# Reading an antibody interface with chromosome 15 open reading frame 40

The starting design is an antibody Fv modelled against the protein encoded by chromosome 15 open reading frame 40. Its heavy chain (HC) and light chain (LC) meet around a target loop.

Target: MPKKAGAASKGKNQSKEPERVPLPLGPVAVDAKGCVTIAIHAKPGSKQSAVTDLTSEAVNIAIAAPPTEGEANTELCRYLSKVLELRKSDVVLDKGGKSREKVVKLLASTTPEEILEKLKKEAEKE

Starting design: VH: QVQLVQSGAEVKKPGASVKVSCKAFGYTFTDGLMHWVRQAPGQGLEWVGWIWPYTGYKRYAQKFQGRVTMTRDTSISTAYMELSRLRSDDTAVYYCARVKAGTDLGLDSWGQGTMVTVSS VL: DIQMTQSPSSVSASVGDRVTIACQASQYIIDHLNWYQQRPGKAPQLLIYKASSLWSGVPSRFSGSGSGTDFTLTINSLQPEDFATYYCQQDDFLPATFGGGTKLEIK

Backbone model:
Amino acid sequence: MPKKAGAASKGKNQSKEPERVPLPLGPVAVDAKGCVTIAIHAKPGSKQSAVTDLTSEAVNIAIAAPPTEGEANTELCRYLSKVLELRKSDVVLDKGGKSREKVVKLLASTTPEEILEKLKKEAEKE
Amino acid sequence: QVQLVQSGAEVKKPGASVKVSCKAFGYTFTDGLMHWVRQAPGQGLEWVGWIWPYTGYKRYAQKFQGRVTMTRDTSISTAYMELSRLRSDDTAVYYCARVKAGTDLGLDSWGQGTMVTVSS
Amino acid sequence: DIQMTQSPSSVSASVGDRVTIACQASQYIIDHLNWYQQRPGKAPQLLIYKASSLWSGVPSRFSGSGSGTDFTLTINSLQPEDFATYYCQQDDFLPATFGGGTKLEIK
């Protein structure tokens, strides 16, 4: 049986919002143009690129590239294109070029459920 | 040619509900997201929400949460927006507008608009 | 929510003039900015997407520029059909908020 994804929110100051129920998609969302986005916690300097864990907030990805931002960003997008079975040009680093907290956007007609399932499968390989 | 055809004007009393339809022509309905945007008389554009017909995913602007429901019927390529507990300040033209899913495009096709008038 | 601030709220101009309209986002949105034209009594129409890309069939006198938080729509050599209201919209985050509009009136 696959491991359960991380639990919902940590104990921040929650307001009266009616959507307290965690989304089943966790770190995967959809933007206004239907592009799937993935929140990434990046860990450069690893020997092998891998999805190491999924939490309610991010996908933890070890990156097999030096911690220099250009090389790490290029390897992240290359690795995800392979995992998600997309062209390299369809995987774009949208936010966080100089940060460990990154957002990757997919310029493809796919669904957040399909993407989340592929990421979960990849995390189980590790 | 992409075309979005909306249902006709509605006059409602406060407290009632209205359901506006938007029928899509000229593209595969499930390949686009349908946005709903309203415009009160003499005012600007206000985003209400969107639905993706393929998945049924939807998001609403916070101000409409709990009063708006967006649905679709893919068999007739039609999207719907229902707004309940109407108030006089819901008087507006309601537009549907489409964006191609998974692209860098904008809302490239708009319906003709549906005037909803809420008066006592 | 991201606030989109347009300026000016209205502008008067003559046929042949060059007009610029500004739009500012309250957060960094890269180039996820669209421009729409709305003629009186009509639905809005897409002019520009992704900050600077001209939509199909839109005359080349329209151009868009900017990135990050500050964006500009420029209309060169204003034509009679250009007297309308112009809206920016960000589509990086939900809700996909619009600017307040800029009404372009004949002088």

Binder residues carry an HC or LC label, unlabelled residues are the target's, and numbering runs sequentially along each chain. In the central loop, Lys33 forms a salt bridge with LC Asp91, and the Ala32 backbone hydrogen-bonds to HC His35. CDR-H2 rests against Thr111, Pro112 and Glu113, while the light chain faces the charged strand residues Asp94, Lys95 and Lys105.

All structures and binding effects here come from computation, not measurement. Each variant is built on and compared with the template, the best design so far.

## The heavy-chain loops and their neighbours

The binder with HC Ala101Phe is predicted to outbind the starting design. The CDR-H3 alanine only grazes Lys33, whereas phenylalanine lies against Gly34, Cys35, Leu107 and Ala108, probably burying a largely nonpolar patch that a methyl group cannot cover. The binder also shifts, bringing HC Trp52 and HC Tyr54 onto Ser109 and loosening contact with Thr111. This variant becomes the template.

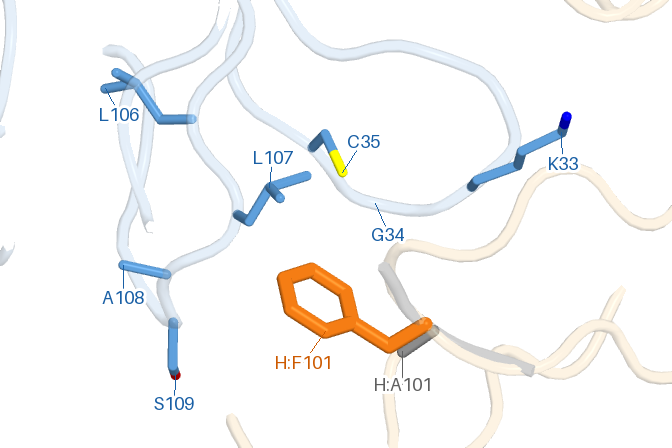
HC Ala101Phe near Gly34, Cys35, Leu107 and Ala108, with the old side chain gray, the new one orange and target residues blue. Dashes in these pictures mark polar contacts in a single prediction; only those that persist from model to model count as bonds in the text.

The computed outcome of HC Tyr57Phe + HC Val99Thr is a large loss. The first swap removes the hydroxyl from a tyrosine that hydrogen-bonds to Glu113, and the second puts a hydroxyl where valine leans on Lys33. No reliable binding pose emerges, and either swap could be responsible.

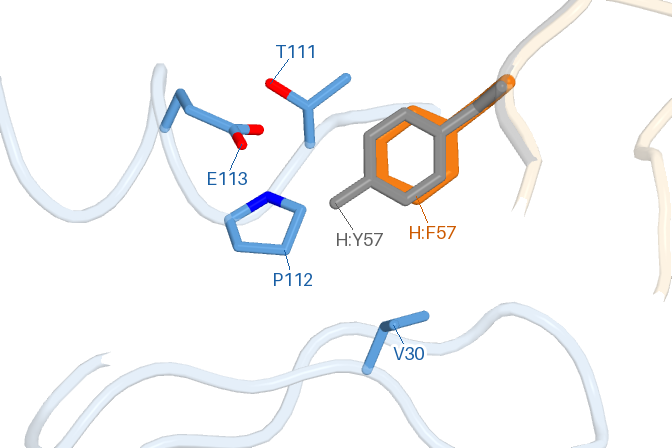
HC Tyr57Phe on the template's pose, beside Thr111, Pro112 and Glu113.

The HC Gly102Ser variant is expected to lose much of the template's affinity. This CDR-H3 glycine skims Lys33, Cys35 and Leu107, and with serine the binder cannot be placed with confidence. The loop may lack room for a side chain here, or need a backbone shape that favors glycine.

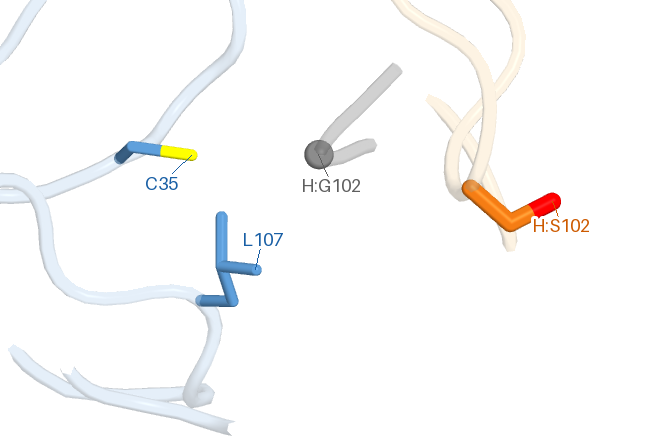
HC Gly102Ser on the template's pose, beside Cys35 and Leu107.

The binder with HC Thr103Asp + LC Leu94Val is predicted to fall far short of the template. HC Thr103 makes a backbone hydrogen bond to Lys33, and LC Leu94 in CDR-L3 covers Val30, Asp31 and Ala32. Aspartate adds charge and valine shortens the nonpolar reach, but their shares of the loss are unknown.

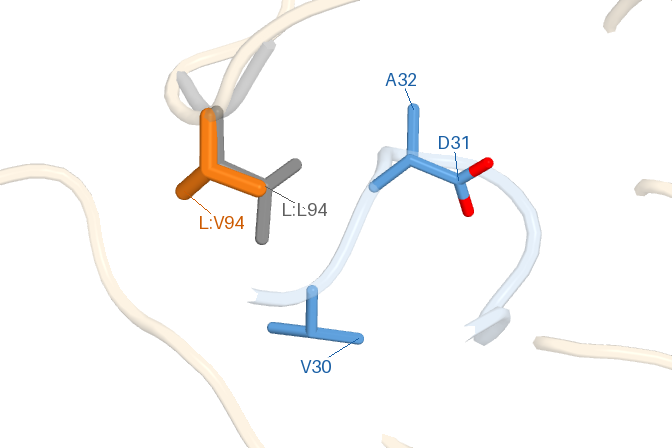
LC Leu94Val on the template's pose, beside Val30, Asp31 and Ala32.

## The charged patch and the central loop

For HC Phe101Trp + LC His32Ala, the modelled outcome is a steep loss of binding. Tryptophan may be too bulky for the phenylalanine's place by Leu107, while alanine in CDR-L1 cannot keep histidine's hydrogen bond to Asp94. With no dependable pose, both explanations remain open.

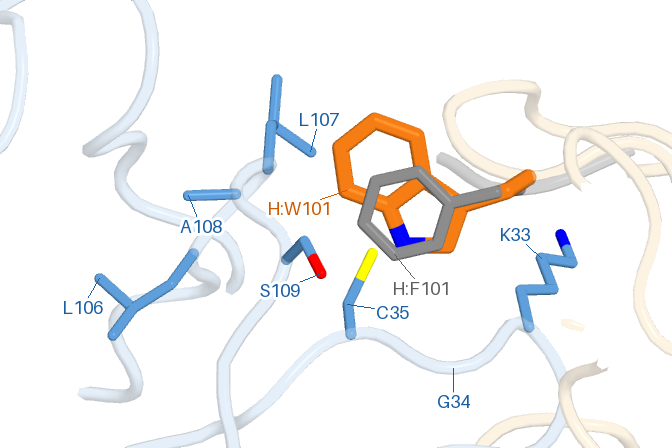
HC Phe101Trp on the template's pose, near Gly34, Cys35, Leu107 and Ala108.

The LC Tyr28Ile + LC Asp91Tyr variant is expected to lose affinity sharply. LC Tyr28 only brushes Lys95, but LC Asp91 pairs with the positive charge of Lys33. Trading that carboxylate for a large neutral ring is the likelier cause, though it is not tested alone.

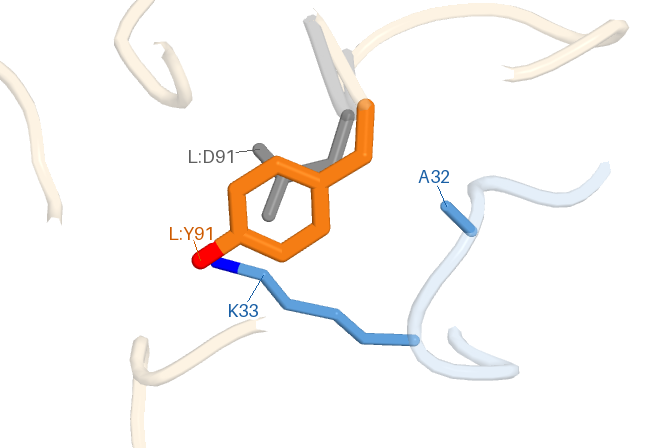
LC Asp91Tyr on the template's pose, beside Ala32 and Lys33.

The binder with HC Tyr57His + LC Tyr28Val roughly matches the template in predicted affinity. Histidine stays against Thr111 but gives up Pro112 and Glu113, hydrogen bond included, and valine has no lasting contact with the target. The bond to Glu113 therefore seems dispensable. Neither swap is carried forward.

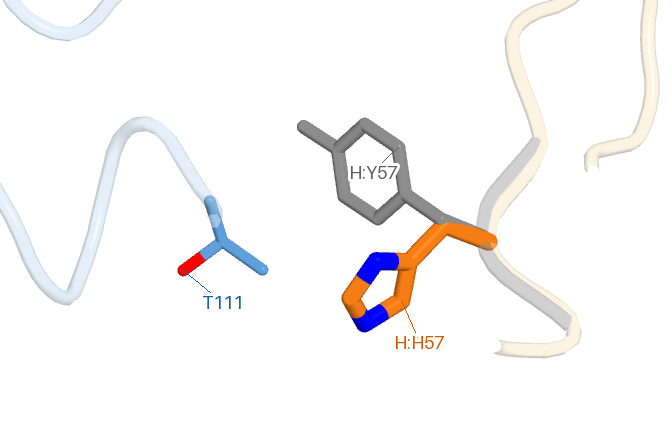
HC Tyr57His beside Thr111.

The computed outcome of HC His35Met is a large loss of engagement. Histidine in CDR-H1 touches Ala32 and hydrogen-bonds to its backbone, whereas the methionine variant finds no convincing pose. Methionine is similar in size but a poor hydrogen-bonding partner, which suggests that polarity matters here.

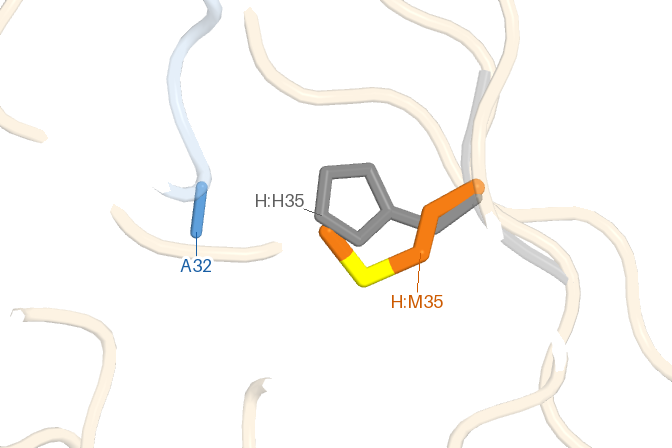
HC His35Met on the template's pose, beside Ala32.

## CDR-H2 and the surrounding loops

The HC Tyr54Leu + HC Tyr57His variant is predicted to lose affinity, and its pose is uncertain. In the template, HC Tyr54 lies on Ser109 and HC Tyr57 spans Thr111 to Glu113. Because the histidine is tolerated in the earlier pairing, suspicion falls on losing the HC Tyr54 ring, or on changing both tyrosines at once.

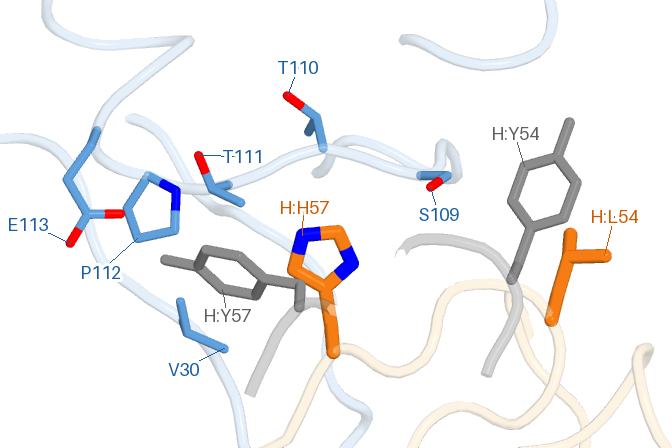
HC Tyr54Leu + HC Tyr57His near Ser109, Thr111, Pro112 and Glu113.

The binder with HC His35Gln + LC Phe93Arg is modelled to bind about as well as the template. In a shifted pose, glutamine keeps the hydrogen bond to the Ala32 backbone, supporting the case for a polar side chain. The CDR-L3 arginine gives up phenylalanine's contact with Leu23 and sits near the like-charged Lys95. Opposing effects could be cancelling, and the template stays.

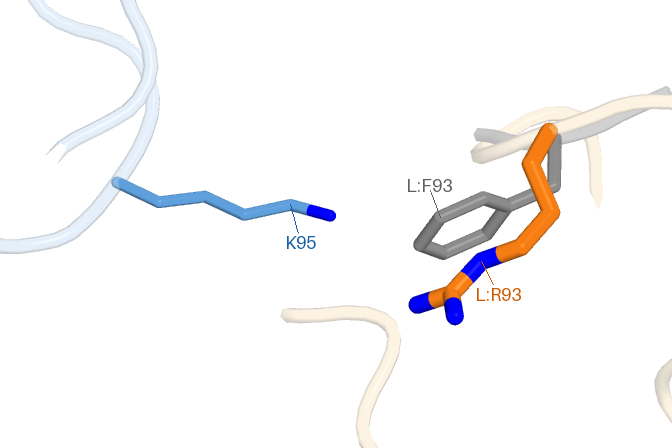
LC Phe93Arg beside Lys95.

The predicted outcome of HC Trp52Thr is a severe loss of binding. Tryptophan rests against Ser109, and no trustworthy pose survives the swap. Threonine, short and branched close to the backbone, may be unable to reach that residue in a useful orientation.

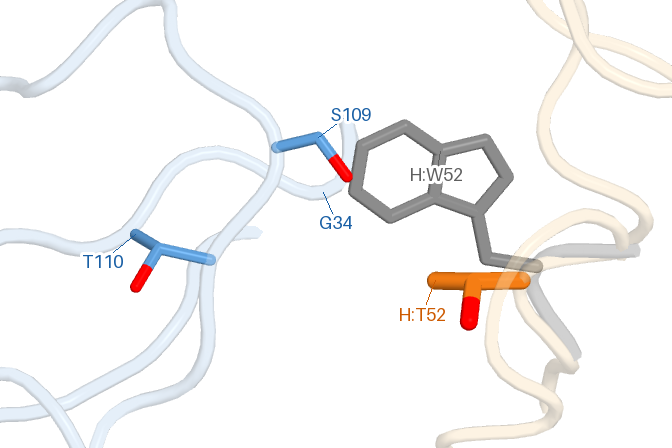
HC Trp52Thr on the template's pose, near Gly34, Ser109 and Thr110.

The HC Arg59Tyr + HC Thr103Asn variant is expected to lose affinity. A rigid ring replaces the flexible arginine lying against Val30, and asparagine replaces the threonine whose backbone bonds to Lys33. The new pose is too uncertain for contacts to explain the loss.

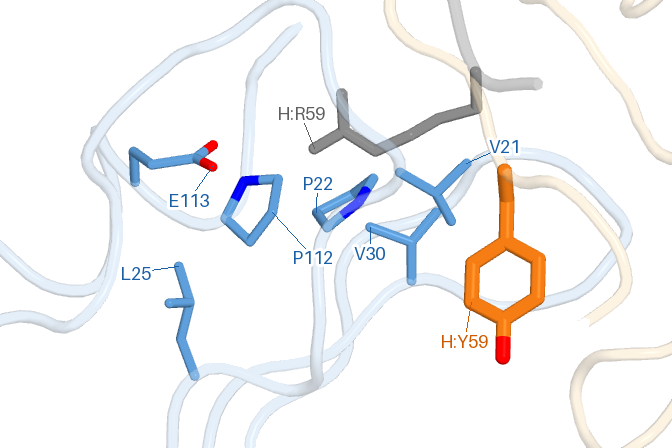
HC Arg59Tyr near Leu25, Val30, Pro112 and Glu113.

The binder with HC Trp52Asn + HC Leu105Ile is predicted to outbind the template by a wide margin. Asparagine hydrogen-bonds to Ser109 where tryptophan simply rested, so its amide, reaching further than threonine, may suit this polar spot. Isoleucine in CDR-H3 keeps leucine's backbone bond to Lys33.

The binder also resettles: HC His35 moves its hydrogen bond to the Lys33 backbone, and HC Trp50 takes over the Ala32 backbone. The gain cannot be assigned to one swap, and both enter the template.

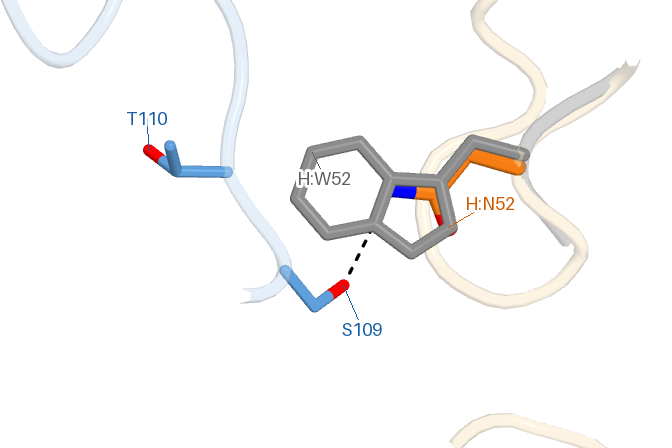
HC Trp52Asn beside Ser109 and Thr110.

For HC Asn52Ser + HC Tyr57Leu, the computed outcome is a large loss, with no well-defined pose. Serine may be too short to preserve the bond to Ser109, and leucine lacks the flat ring that covers Thr111, Pro112 and Glu113. Either change could unseat CDR-H2.

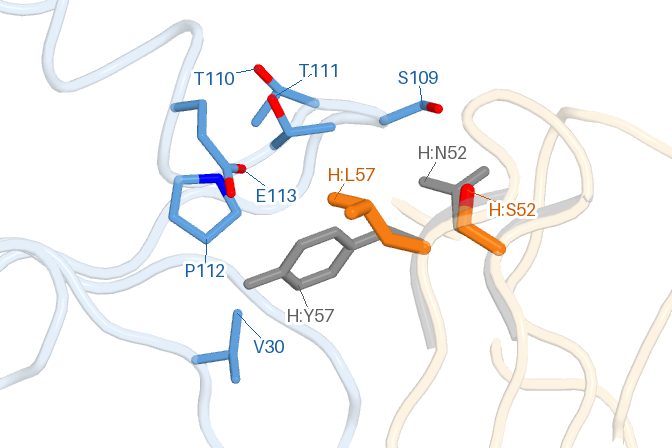
HC Asn52Ser + HC Tyr57Leu on the template's pose, along Ser109 to Glu113.

## Around the target strands and Lys33

The HC Gly102Leu + LC Asn34Ser variant is expected to bind far more weakly. HC Gly102 now forms a backbone-to-backbone hydrogen bond with Leu107, while LC Asn34 scarcely reaches Lys33. Crowding by leucine would agree with the HC Gly102Ser result, although the light-chain swap may contribute.

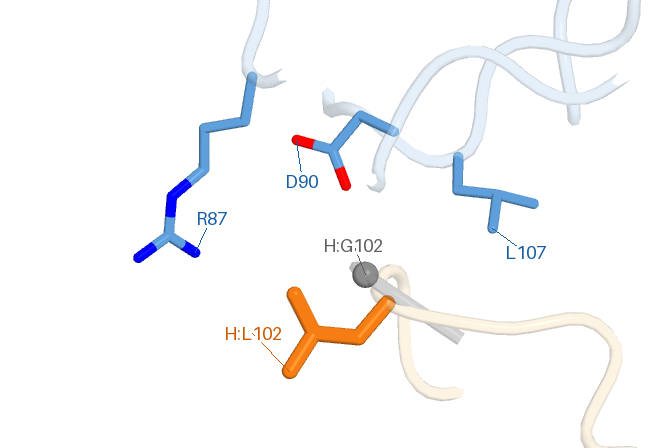
HC Gly102Leu on the template's pose, near Arg87, Asp90 and Leu107.

The binder with LC Ile30Ser + LC His32Asn is predicted to outbind the template. Serine keeps isoleucine's contact with Lys95 and adds a hydrogen bond to the Asp94 backbone. Asparagine bonds to Asp94, as histidine does, and also to Lys105. Small polar groups appear to suit this charged surface, even though LC Asp31 now approaches Asp94 and LC Lys50 approaches Lys105. Both swaps join the template.

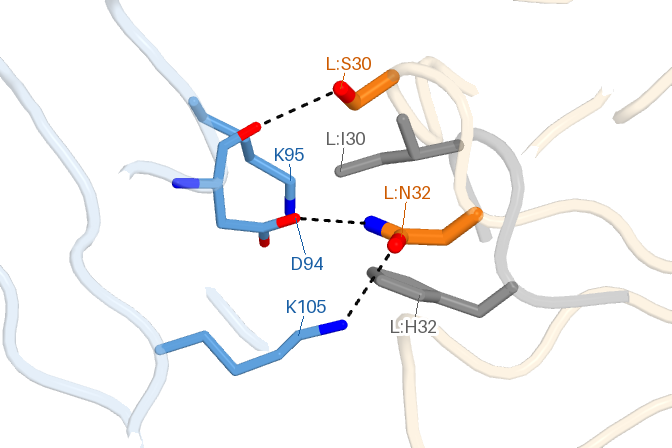
LC Ile30Ser + LC His32Asn beside Asp94, Lys95 and Lys105.

The modelled outcome of HC His35Phe + HC Thr103Asn is a large loss of engagement. Phenylalanine cannot make histidine's hydrogen bond to the Lys33 backbone, while HC Thr103 has only a glancing contact with Leu107. The methionine result points to the missing bond, but HC Thr103Asn also appears in an earlier losing pair.

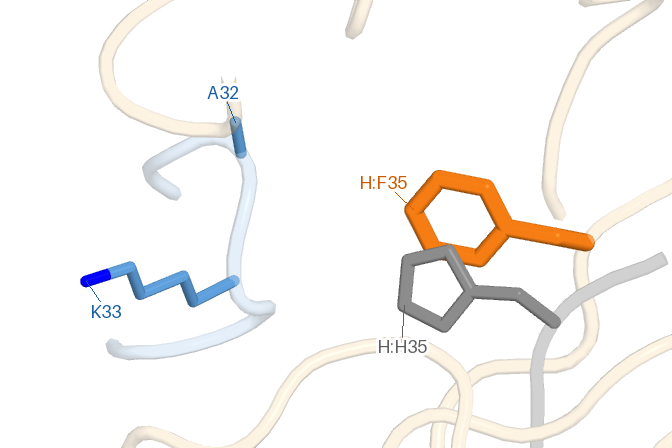
HC His35Phe beside Ala32 and Lys33.

## What the target wants from a binder

The best design carries HC Trp52Asn + HC Ala101Phe + HC Leu105Ile + LC Ile30Ser + LC His32Asn. It has a confidently modelled interface and is predicted to bind far better than the start.

Best design: VH: QVQLVQSGAEVKKPGASVKVSCKAFGYTFTDGLMHWVRQAPGQGLEWVGWINPYTGYKRYAQKFQGRVTMTRDTSISTAYMELSRLRSDDTAVYYCARVKFGTDIGLDSWGQGTMVTVSS VL: DIQMTQSPSSVSASVGDRVTIACQASQYISDNLNWYQQRPGKAPQLLIYKASSLWSGVPSRFSGSGSGTDFTLTINSLQPEDFATYYCQQDDFLPATFGGGTKLEIK

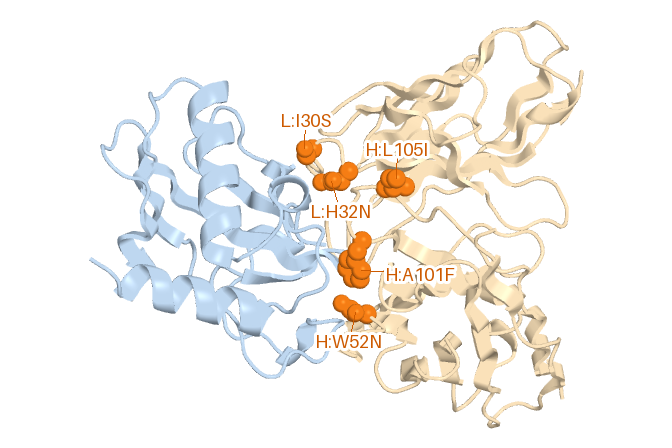
The whole final complex, with the target pale blue, the binder pale orange and side chains that differ from the start as orange spheres.

The predictions favor a binder that surrounds Lys33, with carboxylates at LC 91 and HC 104 meeting its charge and a hydrogen-bonding side chain at HC 35 holding the loop's backbone. HC Trp50 and LC Leu94 supply packing around Val30.

Along Leu107 to Ser109, they favor phenylalanine at HC 101, glycine at HC 102 and asparagine at HC 52, the last introduced together with isoleucine at HC 105. Tyrosine at HC 57 covers Pro112 and Glu113, though histidine can be tolerated. Facing Asp94, Lys95 and Lys105, the preferred pair is small and polar: serine at LC 30 and asparagine at LC 32.

Single swaps argue against adding a side chain at HC 102, a nonpolar residue at HC 35 or threonine at HC 52. Paired swaps suggest, less firmly, that removing the charge at LC 91 or the hydrogen bonding at LC 32, or enlarging the ring at HC 101, also costs predicted affinity.